Substitutions in a nanobody against a cyclophilin TM1367-like protein

The starting design was a 123-residue nanobody (VHH) that the modelling could not place on its target with any confidence. The target was a cyclophilin TM1367-like domain-containing protein from an unclassified Planctomycetota bacterium, and the sequence may cover just one domain. All structures and binding effects here come from computation, not experiment.

Target: MTATLNDSNTAAELLKILPVDSTAQRWGDEVYFSIPLEAAAEDAQAEVPSGTIAYWPEGQGFCIFFGQTPYSPVNVLGQTDGDASEFSKVGAGDPIRIEKA

Starting nanobody: QVKLEESGGGSVQAGGSLRLSCAASGHTSGILGMGWFRQVPGKEREGVARIVVKSGYTWYADSVRDRFTISQDNAKNTVYLQMNSLKLEDTAIYYCTLLRRDPDDPTQFVNVWGQGTQVTVSS

Here is the predicted structure of the unmutated complex.
């Protein structure tokens, strides 16, 4: 699945570290995983719509929301281009990779 | 290894209250957050409440907001879930969860789950 990044500073920093391979975790209707990005909070949001991709500063994590509200405020990075409910098929412990399209 | 021990579950009438406890023991360094999921048989687990250990930021599912309160005692590596105004739909197995970094590979998250404790709300 592809996603469209916004123009935030966090999104720009993310592009510099791609590709990333990690191990997925689940929190309800959210998939998240560790990434090697250190970034401060940037206009962090406590509520996001389904399809939001975001960076979690406290955990240095990449998050994909498809029905879940964030645990703590997240830097919004963009939106998935497809149906984010497809991520309900991702289980904890599954390998996950993000890369430039 | 980190181990989670849940307590406080049981049966209660609708409108009643219960308080769940979850104590973490063993290798407890690097804890990022603790919280609670619940599962009704035949349905997916859903997040109930979570606390970010360092900041104290709390999160609640909309279905429990204003009725449930999560709190922590960091000296004991323990979190509590105070459940008030319980409803029939709160009946589920409640799992304590702990999110930490892997002490052998800090680029990875590790989730630890408790064995679960049954909460039953009856009319």

Residues are numbered sequentially along each chain, without an antibody numbering scheme. Substitutions are always in the binder, and each mutant was built from and compared with the best design so far.

Mutant 1. Consider L99F, R101G and T107I in CDR3, which together were predicted to worsen binding. They enlarged a hydrophobic side chain, removed a positive charge and replaced a hydroxyl with a nonpolar group. Neither parent nor mutant had a reliable pose, so contacts could not explain the loss.

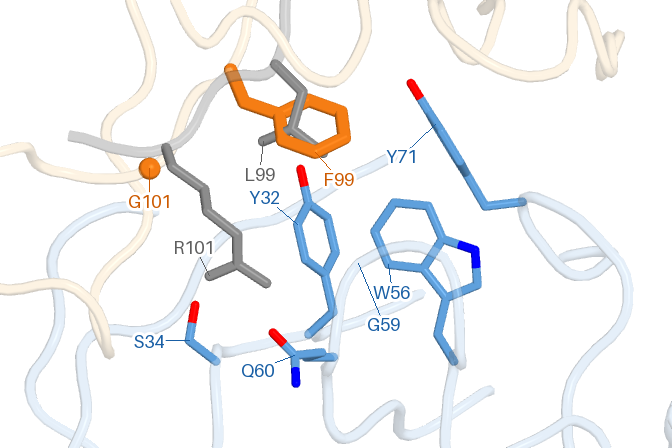
L99F and R101G near target Y32, S34, W56 and G59, with old side chains in gray, new ones in orange and target residues in blue. The close-ups each come from a single predicted structure, whose polar contacts are dashed; the discussion ignores those that don't recur across predictions.

Mutant 2. With S55D and W59I in CDR2, the binder was expected to bind worse. A small hydroxyl became an acid, and a broad aromatic ring became a branched aliphatic group. The placement stayed uncertain, and neither change could be blamed individually.

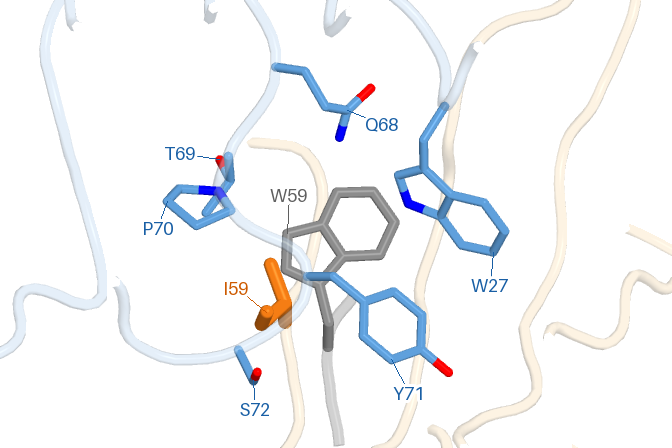
W59I with target W27, Q68, T69 and Y71.

Mutant 3. For L99F alone, the predicted consequence was a loss of binding. Phenylalanine was therefore unfavorable in this background even without the other changes of mutant 1. Its rigid ring may have fitted less easily than leucine, though there was no dependable pose to check.

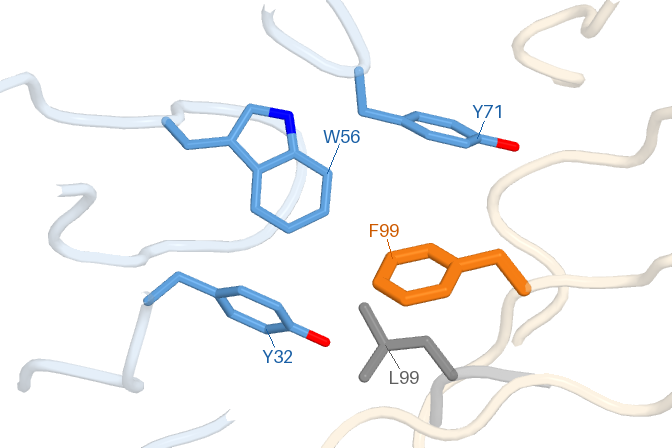
L99F with target Y32, W56 and Y71.

Mutant 4. Next came Y57K in CDR2, which weakened predicted binding. It traded an aromatic face for a flexible, charged chain. Again no trustworthy contacts were available, and the starting design was kept.

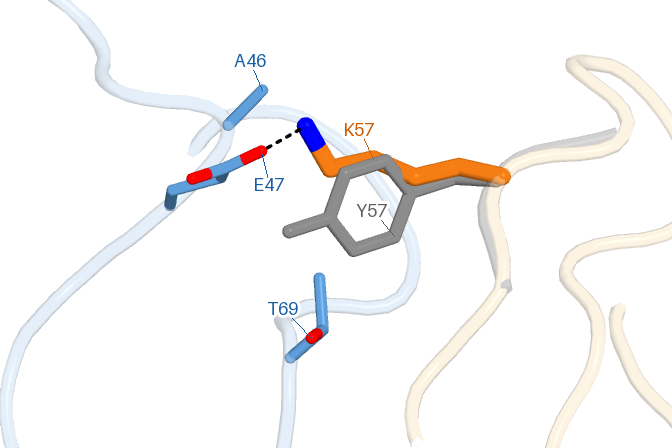
Y57K with target A46, E47 and T69, the old binder overlaid on the new pose.

Mutant 5. With V110L in CDR3, the binder was predicted to bind better, and this became the best design so far. The complex now had a pose definite enough to read, yet L110 itself made no consistent contact with the target. The benefit may have been indirect, with the longer side chain helping to position CDR3 and its neighboring residue F109.

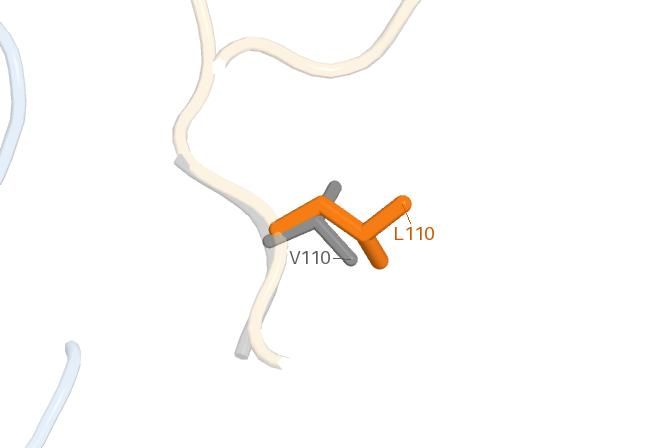
V110L, with no target residue close enough to be drawn.

Mutant 6. The computed consequence of R50K and Y57A in CDR2 was a large loss. Binder R50 had lain against target W27 and Y71, while binder Y57 had rested on target Y71, S72 and P73. The mutant could no longer be placed confidently. Lysine keeps the charge but lacks arginine's flat guanidinium group, which suits aromatic neighbors, and alanine removes the ring altogether. Either change could have undermined the packing around target Y71.

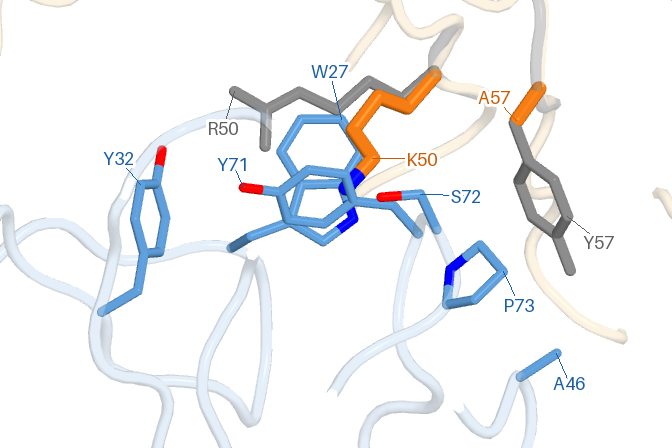
R50K and Y57A near target W27, Y71, S72 and P73, the mutant overlaid on the earlier pose.

Mutant 7. Consider S55T, R101I and F109S, which made predicted binding far worse. In CDR2, S55 had hydrogen-bonded to target E58. In CDR3, R101 had bonded to target S34, Q60 and the G59 backbone, and F109 had nestled among target Q25, Y32, F33, S34, W56, G59 and G61. No reliable pose survived. Serine would leave that pocket largely empty, a plausible cause, although the other substitutions may have contributed.

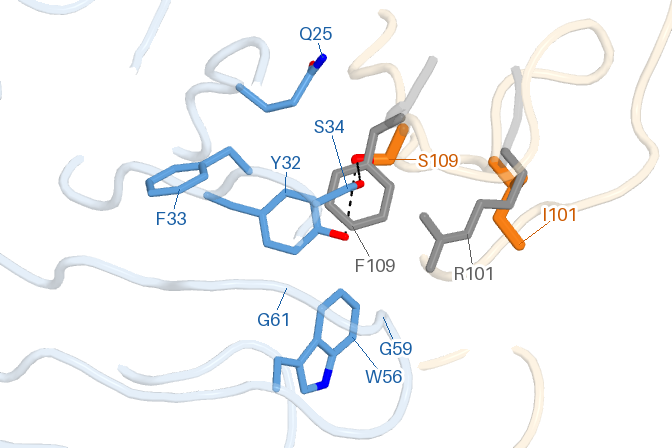
F109S and R101I with target Y32, F33, S34, W56 and G59.

Mutant 8. With W59L, Q108N and F109E, the binder was expected to bind far worse. Binder W59 had touched target W27 and Y71 and hydrogen-bonded to T69, while binder Q108 had bonded to target T23, including its backbone. The pose became uncertain. Leucine lacks tryptophan's ring NH, asparagine has less reach than glutamine, and glutamate would put a charge in the aromatic-lined pocket that had held F109. Any of these could have been costly.

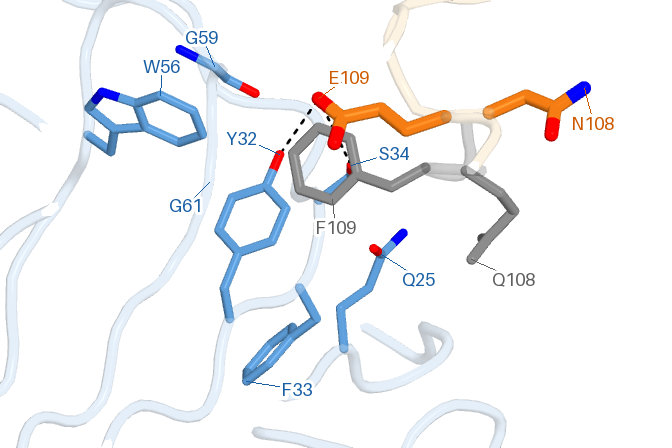
F109E and Q108N with target Q25, Y32, F33 and W56.

Mutant 9. For R50T, S55L and R101G, the predicted result was a steep loss. The modelling no longer settled on a pose. Threonine was probably too short to reach target W27 and Y71 as R50 had, leucine had no hydroxyl to offer target E58, and glycine gave up the side chain that had bonded around target S34 and Q60. Their separate costs were unknown.

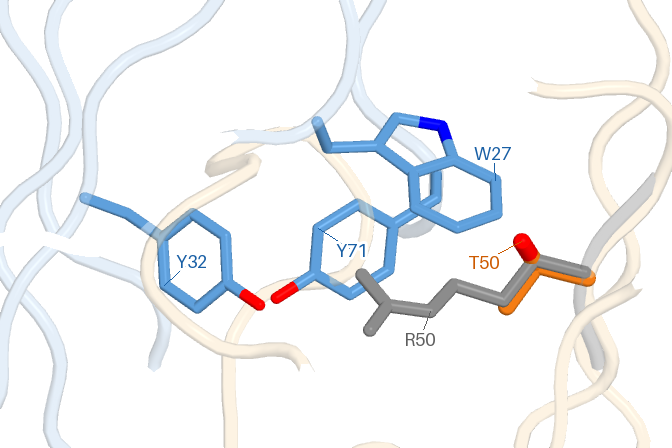
R50T with target W27, Y32 and Y71, the mutant overlaid on the earlier pose.

Mutant 10. Next came R50K, S55I and L99Y, which sharply worsened predicted binding. Binder L99 had sat against target Y32 and W56, where tyrosine might be too bulky, consistent with the earlier result for phenylalanine. The mutant also lost the arginine beside target W27 and the serine hydroxyl beside target E58, and it had no dependable pose. Every replacement of R50 or S55 had fared badly, but always alongside other changes.

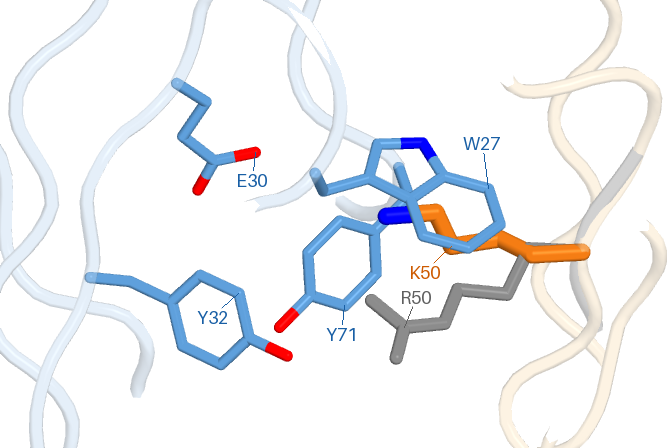
R50K with target W27, E30, Y32 and Y71, the mutant overlaid on the earlier pose.

Mutant 11. With F109Y, the binder was predicted to bind about equally well. The ring kept nearly the same packing, and tyrosine added hydrogen bonds to the backbone of target G59 and G61. Burying a hydroxyl means stripping water from it, so the new bonds may only have repaid that cost. The substitution was not kept at this point.

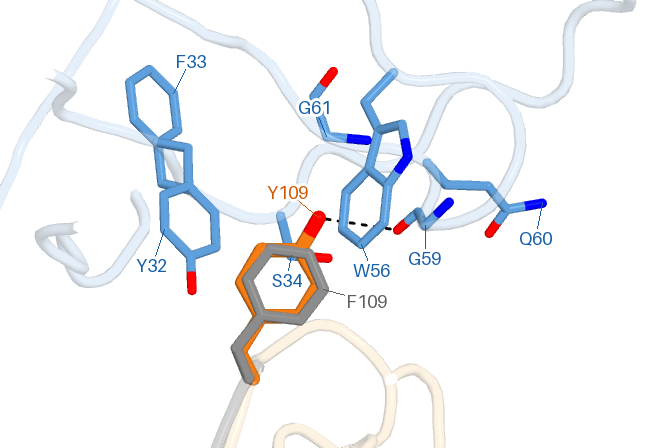
F109Y with target Y32, W56, G59 and G61.

Mutant 12. The computed consequence of V52T in CDR2 and R101Y in CDR3 was a gain, and both were carried forward. Binder V52 had touched target E58 and Y71, whereas T52 touched only Y71. Binder Y101 kept the hydrogen bond to the target G59 backbone but lost arginine's bonds to S34 and Q60. Elsewhere, binder K54 gained packing and a backbone hydrogen bond with target E58, and binder N111 bonded to target Y32. Since the substituted positions lost contacts, the benefit may have come from the surrounding loops settling better. Neither substitution was tested alone.

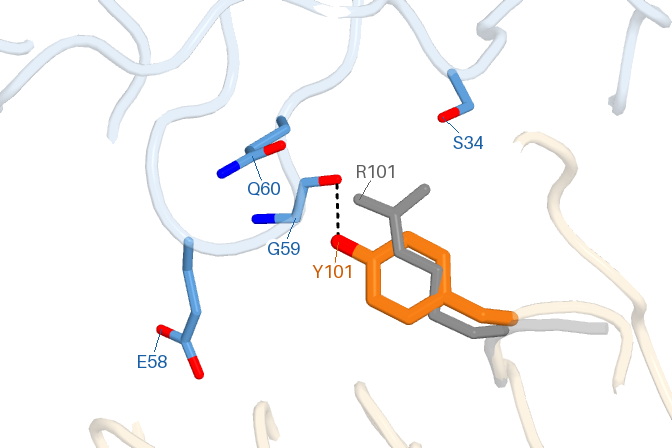
R101Y with target S34, E58, G59 and Q60.

Mutant 13. Consider T52R, W59Y and F109W, which were predicted to weaken binding greatly. Binder T52 had lain against target Y71, and binder W59 had contacted target W27, Q68 and Y71 while hydrogen-bonding to T69. The mutant had no reliable placement. Arginine may have crowded position 52, tyrosine may have failed to reproduce tryptophan's bonding geometry at 59, or tryptophan may have overfilled the pocket at 109.

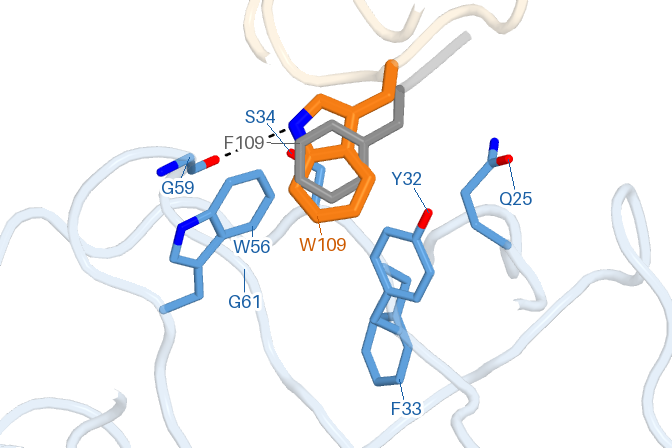
F109W with target Q25, Y32, F33 and W56.

Mutant 14. With F109Y in the updated background, the binder was again expected to bind about as well as before. Tyrosine occupied the same pocket and bonded to the target G59 and G61 backbone, while the bond from binder N111 to target Y32 disappeared. Extra hydrogen bonds at 109 once more brought no clear net benefit, and the best design so far was unchanged.

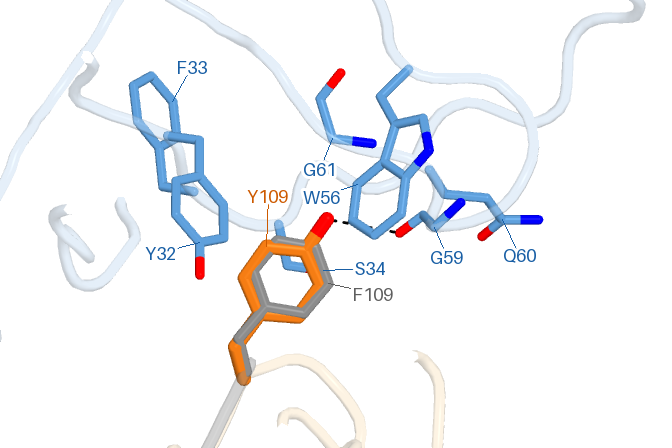
F109Y with target Y32, F33, G59 and G61.

Mutant 15. For T97D, F109Y and N111Q in CDR3, the predicted consequence was a large gain, and all three were kept. Binder T97 had only grazed target W27, and D97 made no consistent contact. Binder N111 had hydrogen-bonded to target Q25 and Y32, whereas Q111 merely brushed Q25. Y109 made its usual bonds to the target backbone.

Farther away, the backbones of binder M34 and I51 gained hydrogen bonds to target Y71, and binder T52 bonded to target E58, while binder W59 lost its packing on target Q68 and Y71. This suggested that the binder had reseated around Y71. Because F109Y alone had been neutral, the gain apparently needed T97D, N111Q or both, perhaps in concert with the tyrosine. Their own contacts did not explain it.

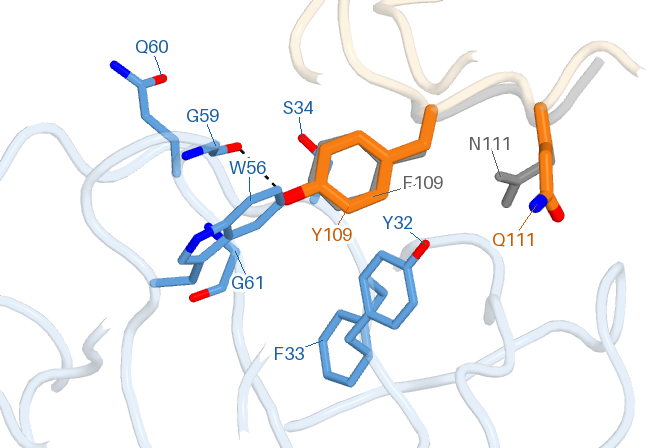
F109Y and N111Q with target Y32, S34, W56, G59 and G61.

Mutant 16. Next came L32H in CDR1, I51P in CDR2 and Y109P in CDR3, which made predicted binding far worse. Binder L32 had rested on target G59, and the I51 backbone had bonded to target Y71. The pose became uncertain. Histidine put a polar ring in place of a nonpolar contact, and proline, which has no backbone NH and restricts the chain, could have disturbed either loop. At 109 it also removed the ring that filled the pocket.

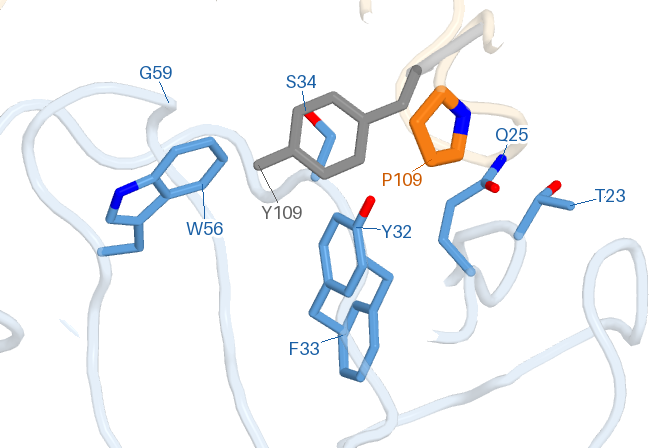
Y109P with target Q25, Y32, F33 and W56, the mutant overlaid on the earlier pose.

The best design overall was mutant 15, carrying V52T, T97D, R101Y, F109Y, V110L and N111Q. It was predicted to bind far better than the start, though its modelled interface was only moderately confident.

Final nanobody: QVKLEESGGGSVQAGGSLRLSCAASGHTSGILGMGWFRQVPGKEREGVARITVKSGYTWYADSVRDRFTISQDNAKNTVYLQMNSLKLEDTAIYYCDLLRYDPDDPTQYLQVWGQGTQVTVSS

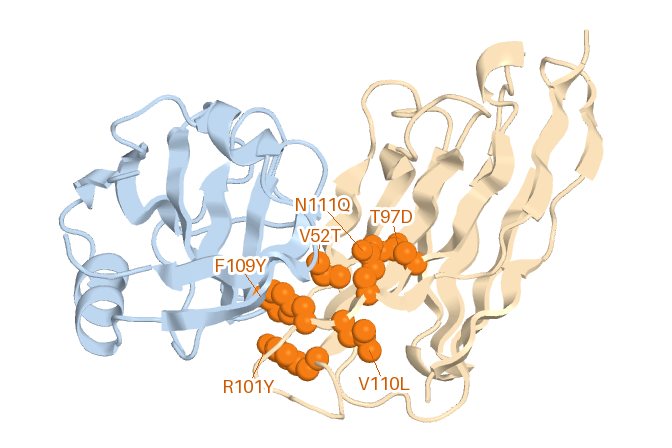
The whole final complex, with the target in pale blue, the binder in pale orange and side chains that differ from the start as orange spheres.

For this target, the predictions favored phenylalanine or tyrosine at binder 109, in the pocket around target Y32, F33 and W56, with leucine at 99 alongside. Around target W27 and the loop from T69 to P73, they favored binder F37, R50, Y57 and W59, which offer flat surfaces for packing, plus backbone at 34 and 51 free to bond with target Y71. The polar edges suited small hydroxyl side chains at binder 52 and 55 for target E58, tyrosine at 101 for the target G59 backbone, and glutamine at 108 for target S22 and T23. Binder L110, and the D97 and Q111 pair, were also favored despite little direct contact.

The predictions argued against small, charged or oversized residues or proline at 109, aromatics at 99, proline at 51, and replacing R50, S55, Y57 or W59. Most of those warnings came from combined substitutions, so they are less certain for any single position.